# A nanobody against a Streptomyces I42 family protease inhibitor

A glutamate on one of the target's strands sat among a pair of arginines, a tyrosine and a leucine from the starting nanobody (VHH). The target was a Streptomyces protein of the protease inhibitor I42 family, possibly just one domain of it. All structures and outcomes here were computed from models of the interface, and none was measured.

Target sequence: MTREGPTSEVTAFGGSVVIQLPESPTTGYRWELEGENDRVHIASSTFEEIRHAERLAGGGGMRIVRLDVIGAEPLRLGFALRRQWDTEPIERRVVVVTFAD

Starting nanobody: DVQLQASGGGSVQAGGSLRLSCVASQNLSERWVLGWYRQVPGSQRERVALIFGTDITYAGSVEGRFTISRDNAKNSIYLQMNNLKPEDSAVYYCRAAYRGEYWGQGTQVTVSS

Predicted starting complex, target first:
């Protein structure tokens, strides 16, 4: 059963956007961009550990997804949290991308 | 260029309701990101509500009490505010974003205990 997580908004600058999603690496769950979109190219997807998460829960951090985006019309991006062998994600989130200029 | 005109603010007692309206100078389609923000003096402007197509989100402090809506035929964005609290007092701004962003002039909401 897939949970719908909160919707967030980020602003793209110079054709780039950075999206941060909470993730726990010890569980094997990873955030992945869903679907194909000709306006979007994944430049990187890296994990950064959060010190506060270590004190509270024994590990955790943020998935940092850097995207190159084309155009200036708002985008709706879907992200899914799943393990490599799962066919269904446990959570989905929507990120709305706006363009200041 | 898009101009936004906000209205509907005022003074109410805690527990009361207000409906904010924002009229745009041109058509706002489902392709626009629309929202309401608020600001108290000395603080950063914060998002209260956002609507983009069928995606709607609220600040946690207003969820269940506020409802954002749109009427594309009237080029209008609304914020229904129920069960108002003193901490909701602020200047409320509408925002419309498509290729760039545009802001309304603000409307003051004052909630007395």
């Amino acid at each position: 059963m897939t949970r719908e997580g909160p919707t967030s908004e980020v602003t793209a600058f110079g054709g780039s956007v950075v999206i941060q999603l909470p993730e726990s690496p010890t569980t094997g769950y990873r955030w992945e961009l869903e679907g194909e979109n000709d306006r979007v190219h994944i430049a990187s997807s890296t994990f950064e550990e959060i010190r506060h998460a270590e004190r509270l829960a024994g590990g955790g951090g943020m998935r940092i997804v850097r995207l190159d985006v084309i155009g200036a019309e708002p985008l709706r991006l879907g992200f899914a949290l799943r393990r490599q062998w799962d066919t269904e994600p446990i959570e989905r989130r929507v990120v709305v991308v706006t363009f200041a200029d | 260029d898009v101009q936004l005109q906000a209205s509907g603010g005022g003074s109410v007692q805690a527990g009361g309701s207000l409906r904010l309206s924002c009229v745009a100078s041109q058509n706002l389609s489902e392709r626009w990101v629309l929202g309401w923000y608020r600001q108290v003096p000395g603080s950063q402007r914060e998002r209260v509500a956002l609507i983009f197509g069928t995606d709607i989100t609220y600040a946690g402090s207003v969820e269940g009490r506020f409802t954002i809506s749109r009427d594309n035929a009237k080029n209008s964005i609304y914020l229904q505010m129920n069960n108002l609290k003193p901490e909701d007092s602020a200047v409320y701004y509408c925002r419309a974003a498509y290729r760039g962003e545009y802001w309304g002039q603000g409307t003051q909401v004052t909630v007395s205990s």

Residues are numbered sequentially along each chain, not by an antibody scheme. The glutamate was target E9, met by binder Y37 and R47 from the framework, L50 from CDR2 and R95 from CDR3. The site also included neighboring strand residues and the target loops around E73 and F99. Every change was made in the binder, and each round was compared with the parent sequence, the best design up to that point.

## Round 1: E30D/T57S

With E30D/T57S, the nanobody was expected to be a stronger binder. In CDR2, S57 kept the threonine's hydrogen bond to the backbone of target T7 and also settled against that residue, perhaps because losing a methyl group allowed a closer fit. Position 30 in CDR1 made no lasting target contact before or after, though a contribution from it could not be excluded. Both changes entered the parent sequence.

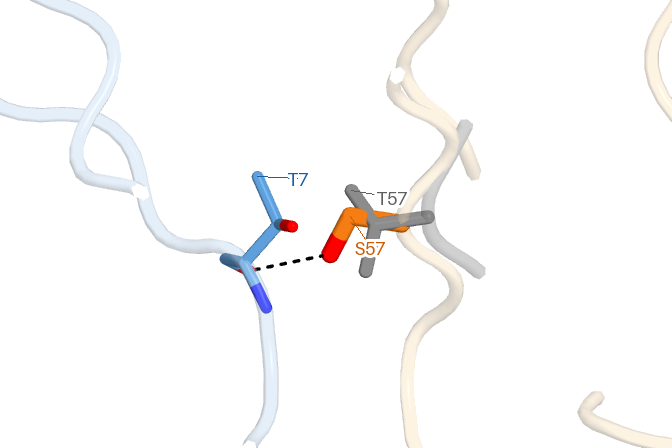
T57S beside target T7, with the old side chain in gray, the new one in orange and the target in blue. Here and below, any dashes link polar atoms that lie close in one sampled model; the text counts only contacts that most of the models share.

## Round 2: A97V/E101Y

The CDR3 pair A97V/E101Y was expected to give a stronger binder. E101 had made no stable contact, whereas Y101 hydrogen-bonded to target T98 and lay against T98 and F99. Tyrosine suits such a partly polar surface, offering both a ring and a hydroxyl. V97 rested on target T98, which alanine had only grazed. Elsewhere, binder R99 gained contact with target E73, and binder Y37 lost its hydrogen bond to E9. Both changes were carried forward.

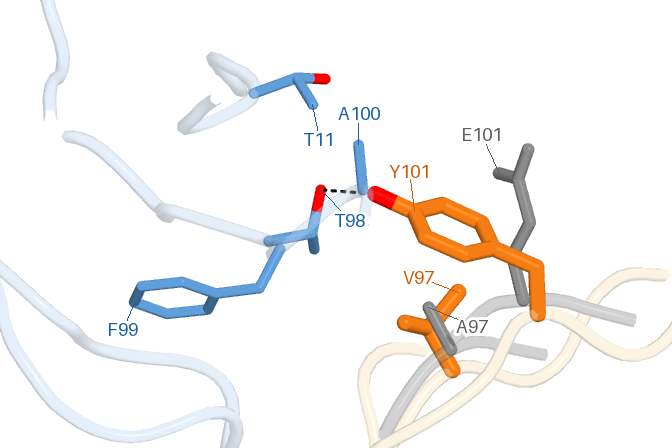
E101Y and A97V with target T11, T98, F99 and A100.

## Round 3: R95N/V97L/Y98K

R95N/V97L/Y98K was expected to make a much weaker binder. In the parent sequence, R95 formed a salt bridge with target E9, V97 touched target T98, and Y98 lay against target E73 and P74 while hydrogen-bonding to E73. The variant could not be placed reliably, so its contacts were unknown. Removing the charge facing E9 and the ring beside P74 were both plausible causes.

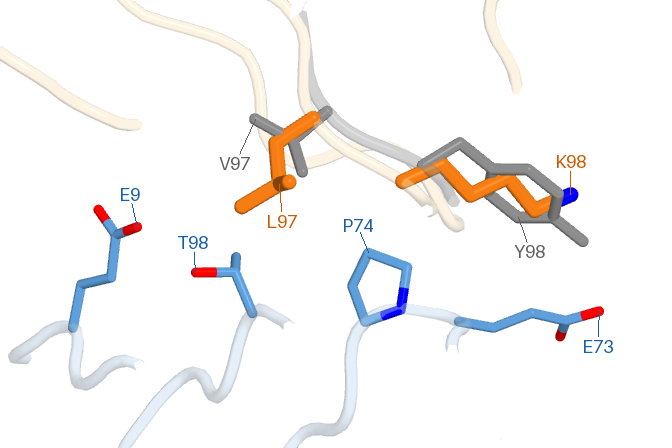
V97L and Y98K laid onto the parent's pose, with target E9, E73, P74 and T98.

## Round 4: L50Y/I56V/Y101Q

A much weaker binder was expected from L50Y/I56V/Y101Q. Q101 kept none of the tyrosine's contacts with target T98 and F99, and V56 lost the isoleucine's faint touch on T7. Y50 reached target T7 and V96 as well as E9, but binder R47 lost its salt bridge to E9 and binder V33 left V96. The larger ring may have crowded its neighbors. The parent sequence stayed.

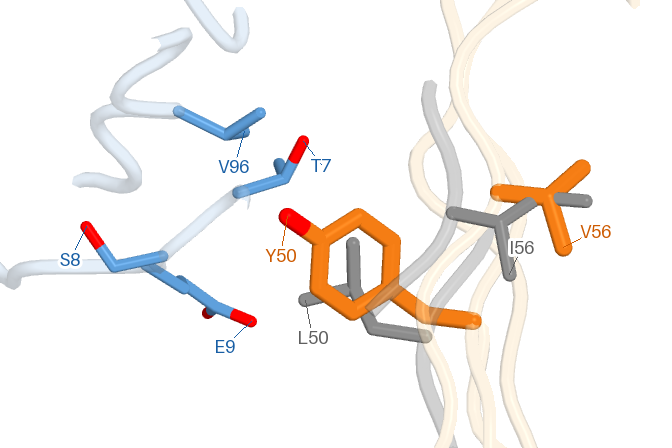
L50Y and I56V with target T7, S8, E9 and V96.

## Round 5: V97I/Y98T

The variant carrying V97I/Y98T was expected to be a far weaker binder, and no trustworthy complex emerged for it. Threonine is probably too short to cover target E73 and P74 as binder Y98 had. Isoleucine also added bulk where V97 already met target T98, so either change could have been responsible.

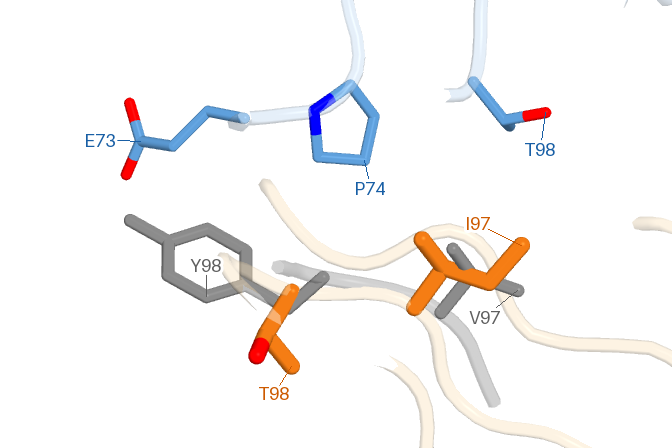
Y98T and V97I with target E73, P74 and T98.

## Round 6: F52L/R95Y

F52L/R95Y was expected to leave a much weaker binder. F52 in CDR2 had spanned target P74, L75, R76 and V96, a largely nonpolar patch suited to a flat ring. Leucine offers less surface, and tyrosine at 95 cannot supply a positive charge for target E9. These explanations remained inferences, since the variant's placement was uncertain.

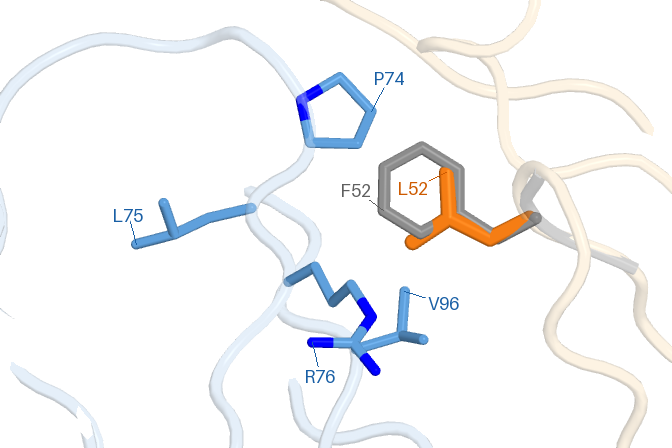
F52L laid onto the parent's pose, with target P74, L75, R76 and V96.

## Round 7: D55A/Y98L

After D55A/Y98L, the design was expected to be a far weaker binder. D55 in CDR2 had formed a salt bridge with target R76 and leaned on R76 and V94, while alanine only brushed them. L98 still reached target E73 but lost the hydrogen bond and the contact with P74. Each change gave up both a polar interaction and some packing, and neither was kept.

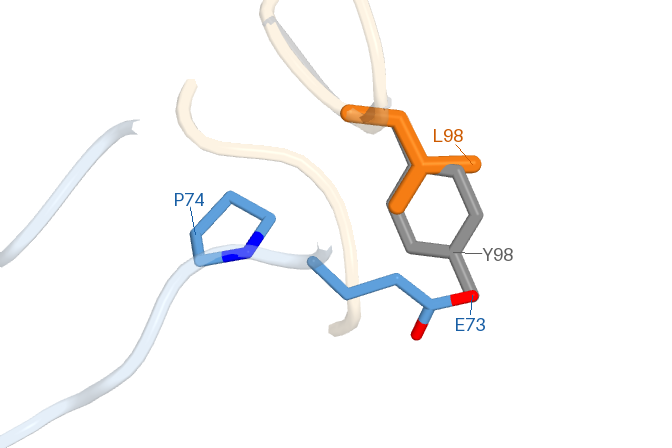
Y98L with target E73 and P74.

## Round 8: R95N/Y98D/R99N

Changing CDR3 by R95N/Y98D/R99N was expected to produce a much weaker binder. Binder R95 and R99 had formed salt bridges with target E9 and E73 respectively, and R99 had also touched A72. The variant removed both positive charges and replaced the ring next to E73 with an acid. That probably suited this acidic surface poorly, although no dependable pose was available to show it.

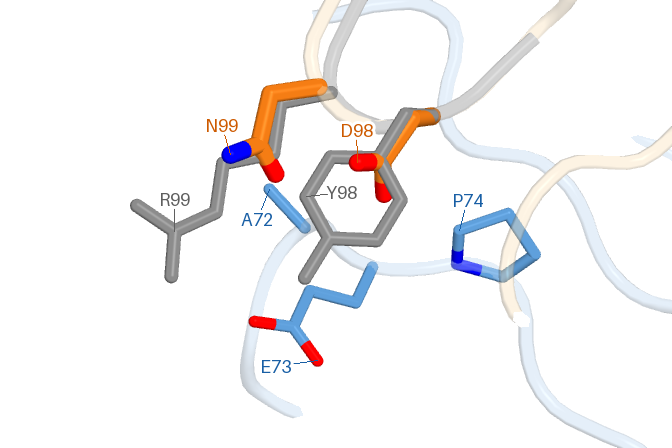
R99N and Y98D laid onto the parent's pose, with target A72, E73 and P74.

## Round 9: F52Y/Y98G/Y101E

F52Y/Y98G/Y101E was expected to be a much weaker binder than the parent sequence. Y52 added a hydrogen bond to the backbone of target P74 but lost contact with L75. G98 only skimmed the target's A72 to P74 loop, E101 made no lasting contact, and binder R99 slipped off A72. The loss of both CDR3 rings may have masked whatever F52Y did alone.

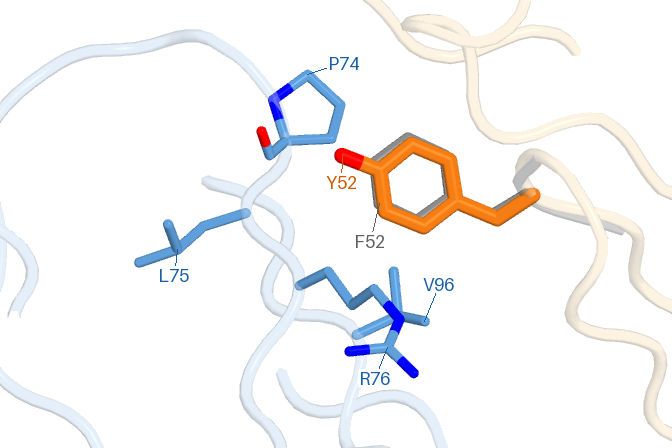
F52Y with target P74, L75, R76 and V96.

## Round 10: R31K/F52V/R95T

The combination R31K/F52V/R95T was expected to yield a far weaker binder, and its position on the target was unresolved. R31 in CDR1 had formed a salt bridge with target E73, and lysine at least preserved the charge. The harsher changes were probably valine, too small for the patch under F52, and threonine, unable to replace R95's salt bridge to E9.

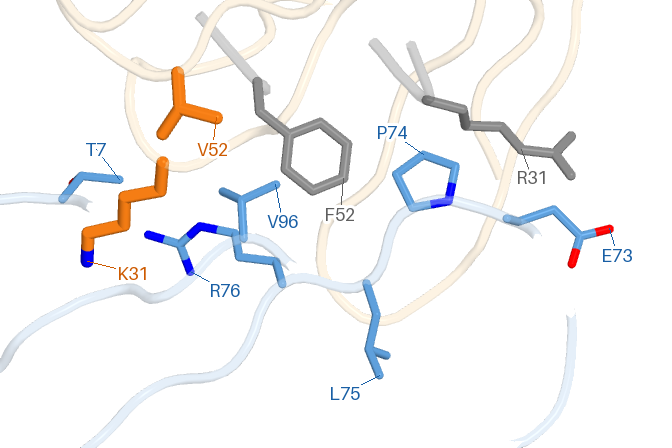
F52V and R31K with target T7, E73, P74, L75, R76 and V96.

## Round 11: S57Y/Y98W

With S57Y/Y98W, a much weaker binder was expected. Both new rings still touched the target, Y57 at T7 and W98 at E73 and P74, but the hydrogen bonds to the T7 backbone and to E73 disappeared. Binder Y101 shifted off target F99, gaining contact with A100 and a hydrogen bond to T11. Extra aromatic bulk apparently did not replace the fit of the original side chains.

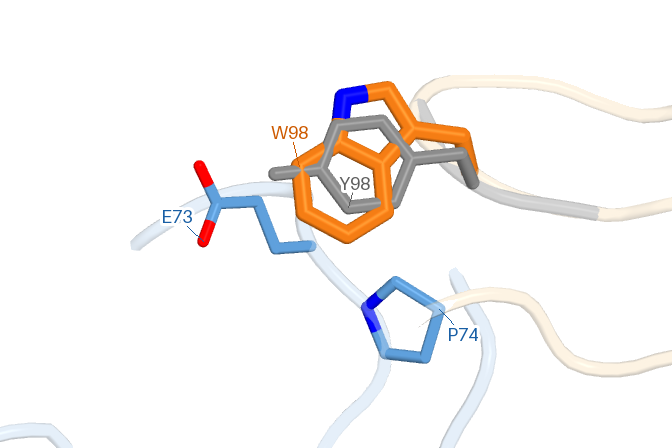
Y98W with target E73 and P74.

## Round 12: D55F/Y98F/Y101F

D55F/Y98F/Y101F was expected to give a weaker binder. F55 lay against target T7, R76 and V94 but could not form the salt bridge. F98 kept its packing without the hydrogen bond to E73, and F101 touched target T98 but lost its hydrogen bond there and its contact with F99.

Nearby, binder Y37 and R47 gained hydrogen bonds to the target while S57 lost its own, and several packing contacts shifted. The result suggested that the polar groups mattered, and the parent sequence was retained.

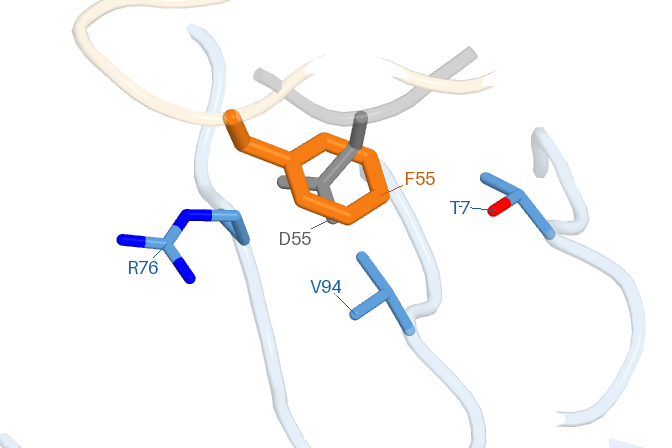
D55F with target T7, R76 and V94.

## Round 13: V97N/Y101P

A weaker binder was expected for V97N/Y101P. N97 stayed against target T98, as valine had. P101 merely grazed target F99 and A100 and lost the tyrosine's hold on T98. Having neither an aromatic ring nor a hydrogen-bond donor, proline was the likelier cause, though a cost from the polar asparagine remained possible.

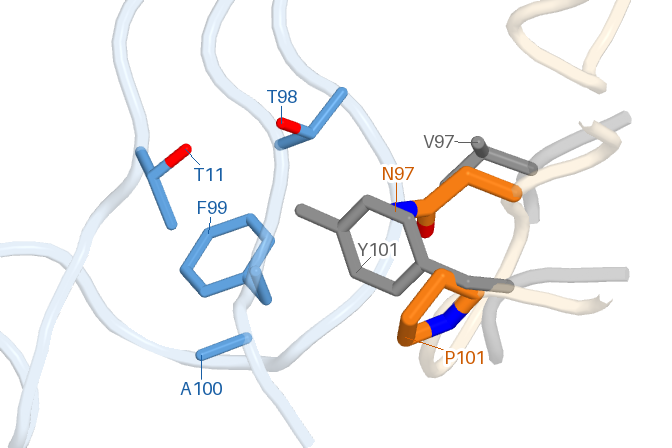
Y101P and V97N with target T11, T98, F99 and A100.

## Round 14: L28I/S29N/V97A

L28I/S29N/V97A was expected to make a stronger binder. CDR1 positions 28 and 29 had no persistent target contact before or after, and A97 still rested on target T98. Binder R99 gave up its salt bridge and packing with E73, but backbone-to-backbone hydrogen bonds formed from binder R99 to target A72 and from binder G100 to target F99. Binder Y37 regained its hydrogen bond to E9.

The smaller alanine may have let CDR3 settle closer, although the CDR1 changes could have helped indirectly. This variant became the parent sequence.

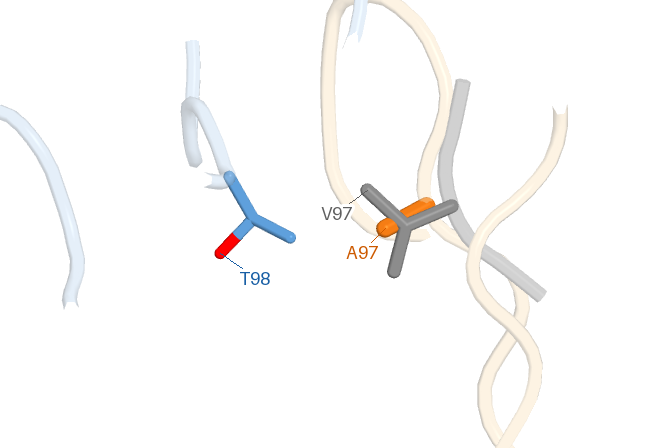
V97A beside target T98.

## Round 15: L50M/R99F

The L50M/R99F variant was expected to be a far weaker binder, with no reliable placement on the target. L50 had sat against target E9, and binder R99 had met A72 through packing and a backbone hydrogen bond. Phenylalanine could in principle keep that bond, so the old contacts did not fully explain the drop. Lost positive charge near E73 or a poor methionine fit may have contributed.

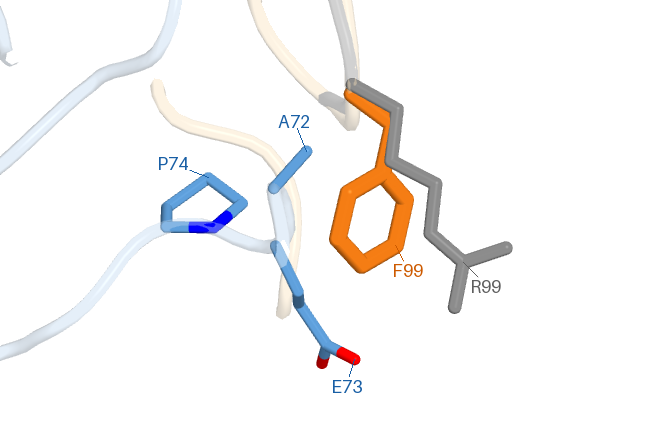
R99F laid onto the parent's pose, with target A72, E73 and P74.

## Round 16: N29S/Y101E

N29S/Y101E was expected to result in a much weaker binder. Position 29 still made no stable contact. Y101 had hydrogen-bonded to target T11, T98 and the A100 backbone while lying along T98, F99 and A100, and glutamate kept none of this. Binder A97 also left target T98, and binder G100 lost its backbone bond to F99, suggesting that the tyrosine had helped seat this part of CDR3. The changes were dropped.

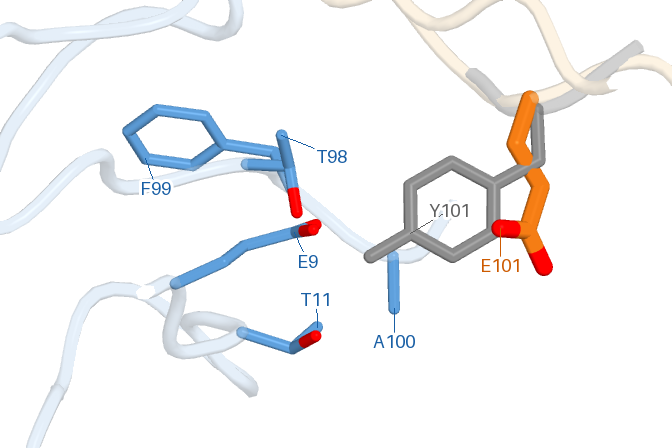
Y101E with target E9, T11, T98, F99 and A100.

## The resulting design

The best design came from round 14 and differed from the start by L28I/S29N/E30D/T57S/E101Y. It was expected to be a much stronger binder than the starting nanobody, and its interface was predicted with confidence.

Final sequence: DVQLQASGGGSVQAGGSLRLSCVASQNINDRWVLGWYRQVPGSQRERVALIFGTDISYAGSVEGRFTISRDNAKNSIYLQMNNLKPEDSAVYYCRAAYRGYYWGQGTQVTVSS

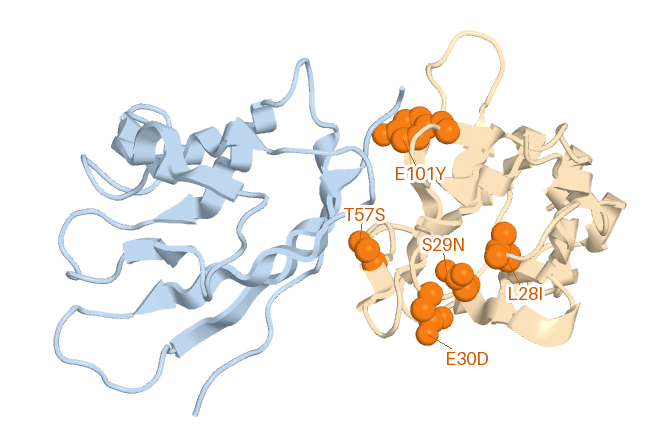
The final complex, with the target in pale blue, the binder in pale orange and side chains that differ from the start as orange spheres.

## What this target wants from a binder

The predictions favored positive charge facing the target's glutamates: binder R47 and R95 at E9, supported by Y37 and L50, and binder R31 at E73. They favored the opposite charge, binder D55, at target R76.

Aromatic rings carried much of the modelled packing. Binder F52 covered target P74, L75, R76 and V96, with V33 alongside. Binder Y98 lay against E73 and P74, and Y101 joined packing along target T98 to A100 with hydrogen bonds to T11 and T98. Small side chains suited binder positions 57 and 97, while binder R99 and G100 paired with the target's backbone.

The predictions argued against replacing binder R95, F52, Y98 or Y101, removing the charge at 55 or 99, or putting large rings at 50 or 57. Because every round combined changes, these preferences were inferred from recurring patterns and contacts, and no single substitution was tested alone.